Mutations in an antibody Fv against a Flavipsychrobacter sorting domain

The target was a sequence from the secretion system C-terminal sorting domain-containing protein of Flavipsychrobacter stenotrophus: MNDVTIIPNPAHNIISVQVTNSNTNGTVELINTIGQLVGKQAISSGTTSMDISALPTGLYIAVVHVNGAMVVKKVQKL

The starting antibody Fv was: VH: DVQLKQSGPGLVQPSQSLSITCTVSGFSLTDSLIHWVRQSPGKGLEWLGVIWTDGKATYNAAFISRLTISKDNSKSQVFFKMNSLQANDTGIYYCGREDQDSDSFYWGQGTSVTVSS VL: DIQMTQTTSSLSASLGDRVTISCRASQDVYKLLNWYQQKPDGTVKLLIYYASSLQSGVPSRFSGSGSGTDYSLTISNLEQEDIATYFCQQDFLIPYTFGGGTKLEIK

The predicted pose of the binder on its target:
């Protein structure tokens, strides 16, 4: 089972997507509260940084696909 | 211990405003989101809105024209004000604390509101 | 708005039974699905978040499952204190929405 952590939360400009299982690749997608995709990035094991500085203040849903599984986290942009 | 204690009137006349204060303890409003939810006999549970750590609020679009949520971090108080109440606004109004770090959620005791002439 | 449907509005079961309460979303909610317990006195608490994660302090006889649009809450070894109404709720898109509730009674 993969542990996925997104820090900092809340965040101003950058979030780090951390995946503890080091032997797979994946993707992270950011979705706003009305369901629009506003960001997408490939991730690898360890830590991947994602620039969110252009996003409006608000709540976002991070959908992380890794190891054939999906993990969803709420992220607050300041 | 996390607590949310609600105060406010139980009986409101039509067209008047409802004001509820949610006083919190066991956590800081600078670290938590406070949601408002109501329960009515005809519509069940409805999410009304949320106030963010920075004091901005997001509202259910059905209520945005008459609902204001605000807070005072130093007093550990969140304020709910809804204008122009009608009979179908009768119900129980709850505040609730979301802690994003621990994925926990705690409800206040509820405020029973009756709208009658 | 995402509609949440609990087709069973009330359910009777015996002490010790295993019961399952179903919840369907009108679209994928990506496991952003919570279960709440409302006691007869009106107090409400979170049982399950993220479809299957148990809130701290909740007995292990409660469990959640599901993905996509179909979710369920299971109560094993039913106890008297489990008399309550159970609500599902999606927190994927605003407005966050609740199912109509399933009232559980012990016969």
């Amino acid at each position: 089972m993969n542990d996925v952590t997104i820090i900092p939360n809340p965040a101003h400009n950058i979030i780090s997507v951390q995946v503890t299982n080091s032997n797979t690749n994946g993707t992270v997608e950011l979705i706003n509260t009305i369901g629009q995709l506003v960001g997408k990035q490939a991730i690898s094991s360890g830590t991947t940084s994602m620039d969110i500085s252009a996003l409006p203040t608000g709540l976002y849903i991070a959908v992380v696909h890794v190891n054939g599984a999906m993990v969803v986290k709420k992220v607050q942009k300041l | 211990d996390v607590q949310l204690k609600q105060s406010g009137p139980g009986l409101v006349q039509p067209s008047q405003s409802l004001s509820i204060t949610c006083t919190v303890s066991g956590f800081s409003l600078t670290d938590s989101l406070i949601h408002w939810v109501r329960q009515s006999p005809g519509k069940g549970l409805e999410w009304l809105g949320v106030i963010w750590t920075d004091g901005k609020a997001t509202y259910n679009a059905a209520f945005i024209s008459r609902l204001t949520i605000s807070k005072d971090n130093s007093k550990s108080q969140v304020f709910f004000k809804m204008n122009s109440l009608q009979a179908n606004d009768t119900g129980i109004y709850y505040c609730g604390r979301e802690d994003q770090d621990s994925d926990s959620f705690y409800w206040g005791q509820g405020t029973s509101v009756t709208v009658s002439s | 708005d995402i509609q949440m449907t609990q087709t069973t509005s009330s359910l009777s079961a015996s002490l010790g039974d295993r019961v399952t309460i179903s919840c369907r979303a009108s679209q994928d909610v990506y496991k952003l699905l919570n279960w709440y317990q409302q006691k007869p006195d009106g107090t409400v608490k979170l049982l399950i978040y993220y479809a299957s994660s148990l809130q701290s302090g909740v007995p292990s006889r409660f469990s959640g499952s599901g993905s996509g649009t179909d979710y369920s809450l299971t109560i094993s070894n039913l106890e008297q204190e489990d008399i309550a109404t159970y609500f599902c709720q999606q927190d994927f898109l605003i407005p966050y929405t609740f199912g109509g509730g399933t009232k559980l009674e012990i016969k």

The site combined strand residues G58, L59, I61, M70, V71, V72, K74 and Q76 of the target with its loop residues N9, P10, N32 through G35, T57 and L78. Numbering here is sequential along each chain and follows no antibody convention.

At the start, heavy-chain W52 lay against target L59 and Q76, and heavy-chain T53 hydrogen-bonded to that glutamine. Heavy-chain E98 and light-chain D91 formed salt bridges with target K74. Light-chain Y30, L32, Y50 and F92 covered target I61, M70 and V72, while light-chain L93 and I94 held the target loop from T33 to G35.

Nothing was measured: every complex was a prediction, and every effect on binding was read from its computed interface score. Each variant was compared with its parent, the best design up to that point.

1. The first variant combined T to Q at heavy-chain position 53 with L to W at light-chain position 93, and was inferior by the score. In the parent, the threonine hydrogen-bonded to target Q76 and the leucine rested against target I34 and G35. Neither replacement could be placed reliably, and this pairing alone could not separate their effects.

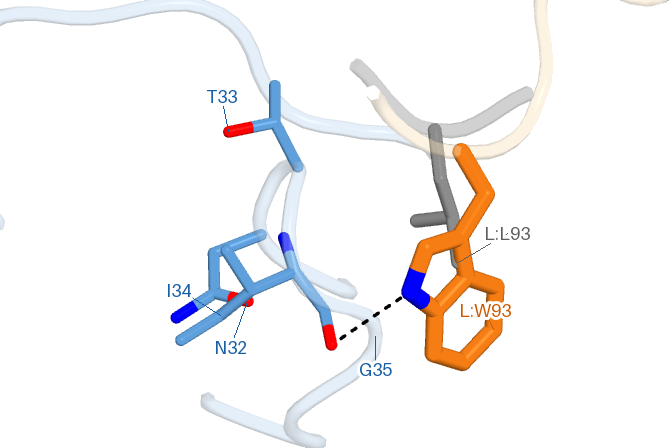
L to W at light-chain position 93 beside target N32, T33, I34 and G35, with the old side chain gray, the new one orange and target residues blue. Only one of the repeated predictions is pictured each time, with dashes for its possible hydrogen bonds; the text follows the consensus of the predictions, so the two can differ.

2. On its own, L to W at light-chain position 93 also gave a predicted loss. The tryptophan was therefore enough to hurt the design without the heavy-chain mutation. Its placement was uncertain, but its broad double ring may have been too large for the space leucine occupied against target I34 and G35.

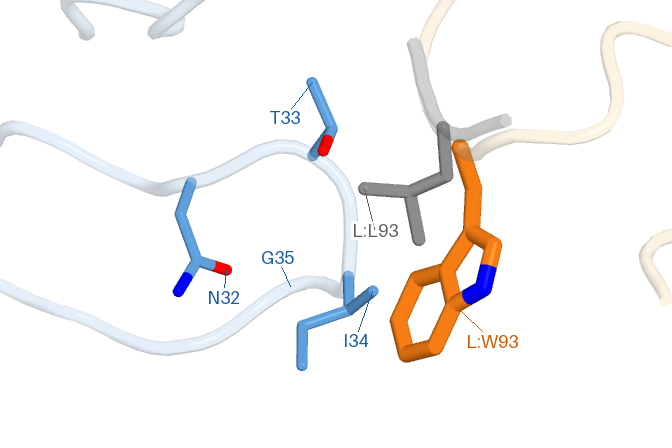
L to W at light-chain position 93, laid onto the parent's pose, with target N32, T33, I34 and G35.

3. Changing Y to F at light-chain position 96 made the design inferior by the score. The tyrosine had only grazed target L59, and the mutation removed just its hydroxyl group. With no dependable model of the variant, the contacts did not explain the loss.

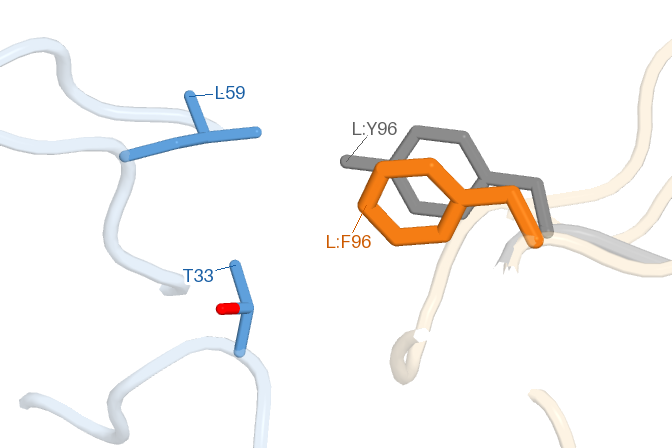
Y to F at light-chain position 96, near target T33 and L59.

4. K to H at heavy-chain position 56 left the score about level, and the parent was kept. The lysine made only glancing contact with target T57, so there may have been little to lose. Where the histidine sat remained uncertain.

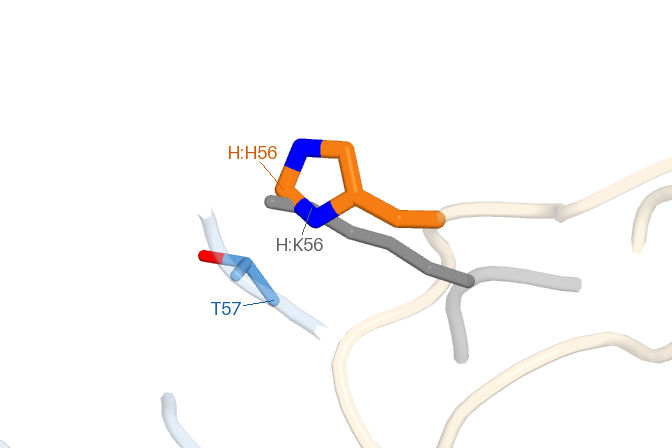
K to H at heavy-chain position 56, beside target T57.

5. Two heavy-chain mutations, D to S at position 54 and Q to N at position 100, together produced a large predicted gain. Position 54 stayed at the fringe of target T57 and L78. In CDR-H3, Q100 had only brushed target N9, L59, K74 and Q76, whereas N100 hydrogen-bonded through its backbone to target N9, lay against P10 and hydrogen-bonded to Q76. Heavy-chain L33 also gained contact with target Q76, heavy-chain T53 added a backbone hydrogen bond to it, and heavy-chain K56 settled against target T57. Asparagine carries the same amide on a shorter stem, which plausibly let the loop sit closer, although removing the charge at position 54 may also have helped. Both mutations passed into the new parent.

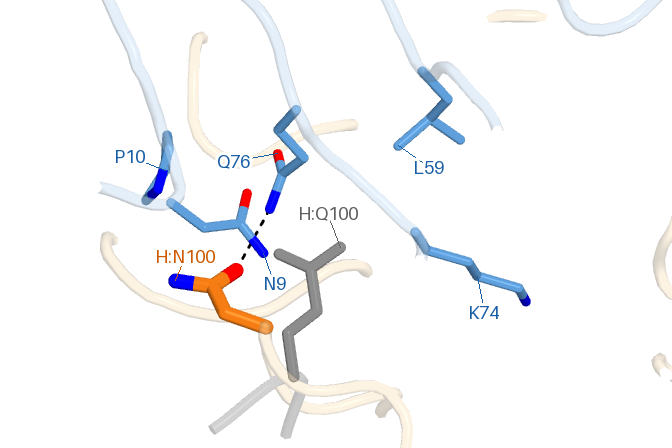
Q to N at heavy-chain position 100, among target N9, P10, L59, K74 and Q76.

6. Pairing T to D at heavy-chain position 53 with Y to F at light-chain position 96 brought a large predicted loss. The threonine had been touching target P10 and holding target Q76 through both backbone and side chain, while the tyrosine skimmed target T33 and L59. The variant's geometry was unreliable. A charged aspartate might have been costly to bury there, but the light-chain mutation had already hurt the earlier parent, so the blame could not be apportioned.

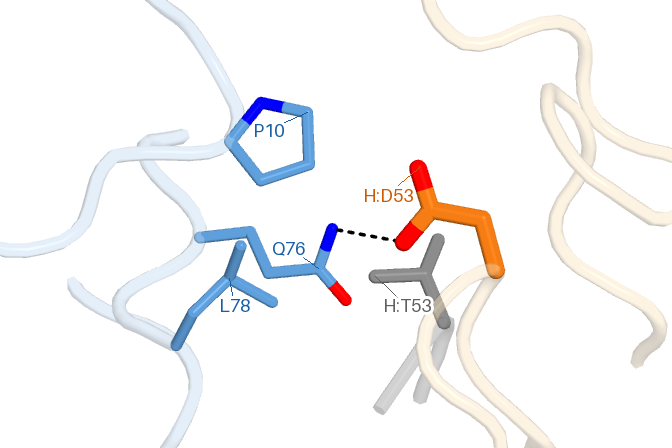
T to D at heavy-chain position 53, with target P10, Q76 and L78.

7. With Y to D at position 50 and Y to L at position 96, both in the light chain, the variant was far inferior by the score. In this parent both tyrosines were marginal contacts, Y50 near target M70, V71 and V72, and Y96 near target T33 and L59. Neither new residue was located with confidence. A carboxylate beside a hydrophobic strand, or the loss of rings supporting the antibody's loops, could have been responsible.

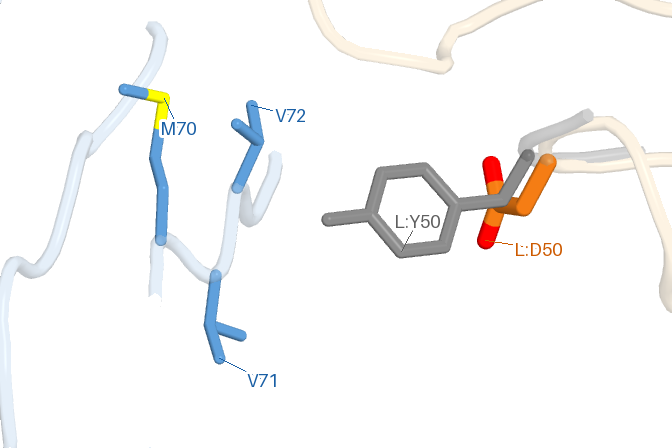
Y to D at light-chain position 50, alongside target M70, V71 and V72.

8. W to F at heavy-chain position 52, together with L to Y at light-chain position 93, made no appreciable difference to the score. The phenylalanine still met target L59, and the tyrosine still met target I34 and G35. Light-chain Y50 gained a hydrogen bond to the backbone of target M70, and light-chain F92 reached target I31. In exchange, heavy-chain S102 lost contact with target K74, and light-chain I94 with target I34. Position 93 could apparently accept a single ring, at least in this pairing, but neither mutation was kept.

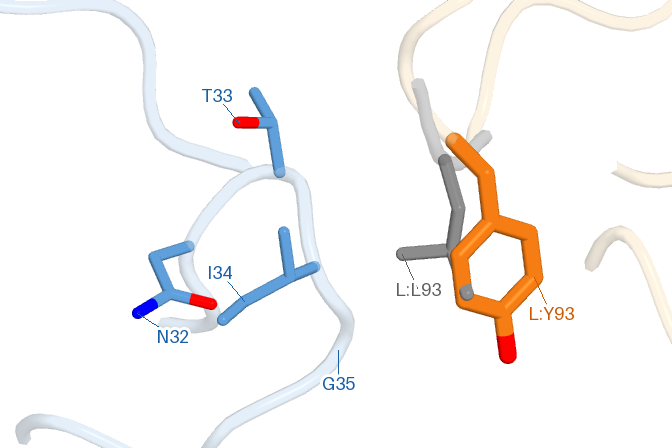
L to Y at light-chain position 93, beside target N32, T33, I34 and G35.

9. N to Y at heavy-chain position 100 resulted in a predicted loss. The ring lay against target P10 and Q76, but the hydrogen bonds to target N9 and Q76 disappeared. Heavy-chain L33, K56 and S102 also lost their respective contacts with target Q76, T57 and K74. This suggested that the spot suited a compact polar residue better than a large ring.

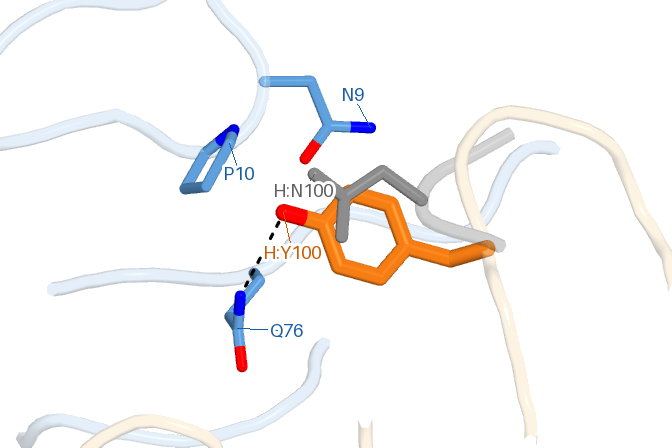
N to Y at heavy-chain position 100, with target N9, P10 and Q76.

10. Mutating I to K at light-chain position 94 left the design far inferior by the score. The isoleucine had nestled against target T33 and I34, with a main-chain hydrogen bond to the backbone of T33. The lysine could not be modelled reliably. In principle it could make the same bond, so its charge and the loss of a branched hydrophobic side chain were the likelier causes.

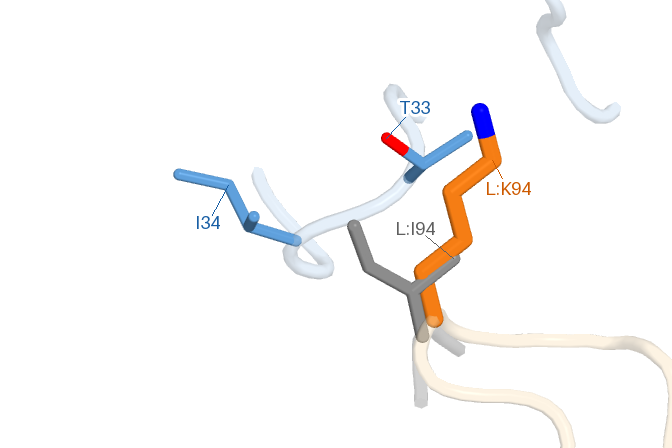
I to K at light-chain position 94, next to target T33 and I34.

11. Y to R at light-chain position 30 was superior by the score, and this variant became the parent. Both residues leaned on target M70, and no other contact changed, so the contacts left the gain unexplained. Chemically, arginine can lay its hydrocarbon stem along a methionine while keeping its charged tip in water.

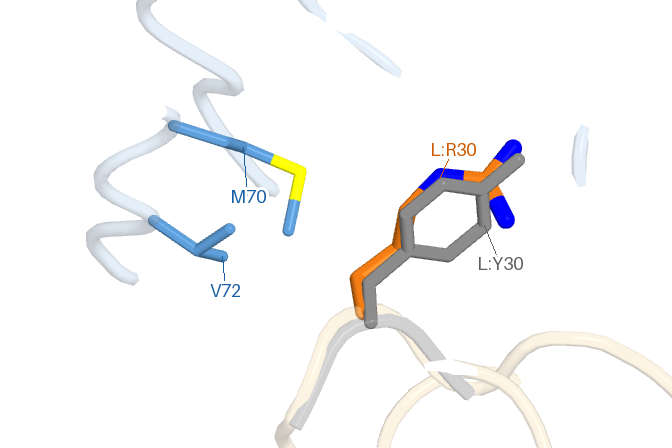
Y to R at light-chain position 30, near target M70 and V72.

12. From W to L at heavy-chain position 52 came a large predicted gain, and the mutation was carried forward. Leucine kept the contacts with target G58 and L59 and gave up the one with Q76. Meanwhile heavy-chain L33 reached target L59, and heavy-chain T53 came against target P10. The smaller side chain may have relieved crowding and let CDR-H2 fit the surface more closely.

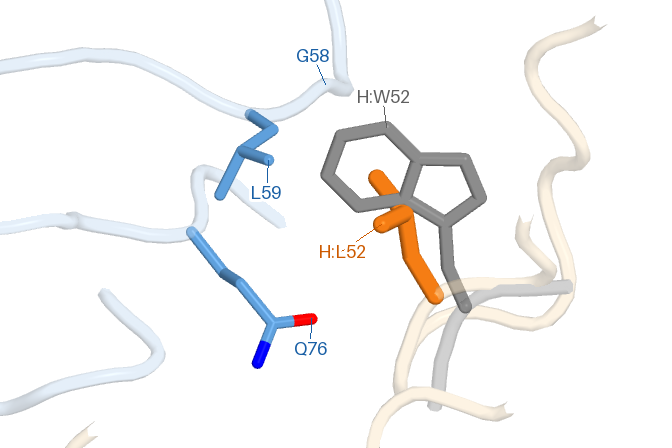
W to L at heavy-chain position 52, with target G58, L59 and Q76.

13. After Y to I at light-chain position 50, the score was essentially unchanged, and the parent stayed. Tyrosine had rested on target V72 and hydrogen-bonded to its backbone, whereas isoleucine scarcely reached it. Those interactions therefore seemed dispensable, at least with an uncharged, hydrophobic replacement.

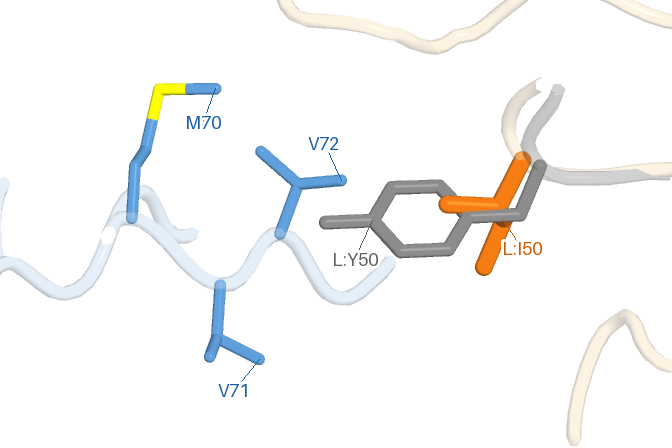
Y to I at light-chain position 50, alongside target M70, V71 and V72.

14. L to H at heavy-chain position 52 scored on a par with the parent and was not adopted. Histidine preserved the contacts with target G58 and L59. Light-chain L32 gained contact with target K74, while heavy-chain L33 lost target L59. Since a polar ring served about as well as leucine, modest size probably mattered more here than hydrophobicity.

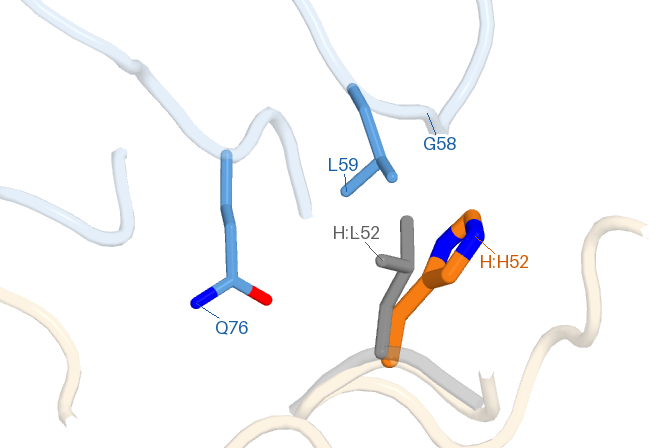
L to H at heavy-chain position 52, with target G58, L59 and Q76.

15. The heavy-chain pair of L to W at position 52 and S to K at position 102 was far inferior by the score. Tryptophan spread across target T57, G58, L59 and Q76. Serine had touched target K74, but lysine found no lasting partner. Heavy-chain T53 lost target P10, and heavy-chain K56 lost its hydrogen bond to the backbone of target T57. Heavy-chain N100 exchanged a bond from its own backbone to target N9 for one to that residue's backbone. Renewed crowding and repulsion between the lysines were both plausible, though the mutation at position 102 was never tested alone.

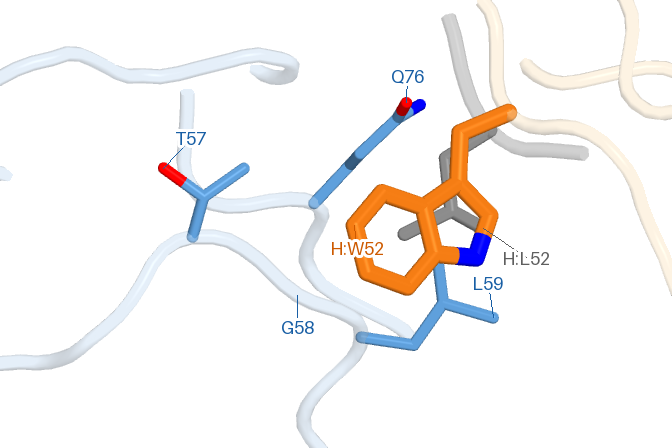
L to W at heavy-chain position 52, among target T57, G58, L59 and Q76.

The best design overall was variant 12: VH: DVQLKQSGPGLVQPSQSLSITCTVSGFSLTDSLIHWVRQSPGKGLEWLGVILTSGKATYNAAFISRLTISKDNSKSQVFFKMNSLQANDTGIYYCGREDNDSDSFYWGQGTSVTVSS VL: DIQMTQTTSSLSASLGDRVTISCRASQDVRKLLNWYQQKPDGTVKLLIYYASSLQSGVPSRFSGSGSGTDYSLTISNLEQEDIATYFCQQDFLIPYTFGGGTKLEIK

It carried W to L at position 52, D to S at position 54 and Q to N at position 100 in the heavy chain, plus Y to R at light-chain position 30. It was far superior to the start by the score, and its interface was predicted with confidence.

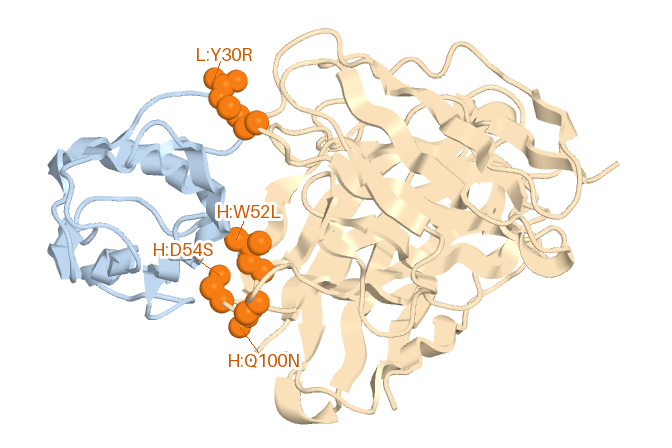
The final complex, with the target pale blue, the binder pale orange and side chains that differ from the start as orange spheres.

So what did this target want? Around target P10, L59 and Q76, the predictions favored compact heavy-chain residues: leucine or histidine at position 52, threonine at 53, and asparagine at 100, which arrived with serine at 54. Target K74 remained paired with acidic heavy-chain E98 and light-chain D91, and target I61 with hydrophobic light-chain L32 and F92, though none of these was varied. Elsewhere in the light chain, the predictions favored arginine at 30 against target M70, leucine at 93 and isoleucine at 94 against the target's I34 loop, and tyrosine at 96, with either tyrosine or isoleucine at 50.

They disfavored tryptophan at heavy-chain 52 or light-chain 93, tyrosine at heavy-chain 100, lysine at light-chain 94 and phenylalanine at light-chain 96. New charges at heavy-chain 53 and 102 or light-chain 50 also looked risky, on the weaker evidence of paired mutations.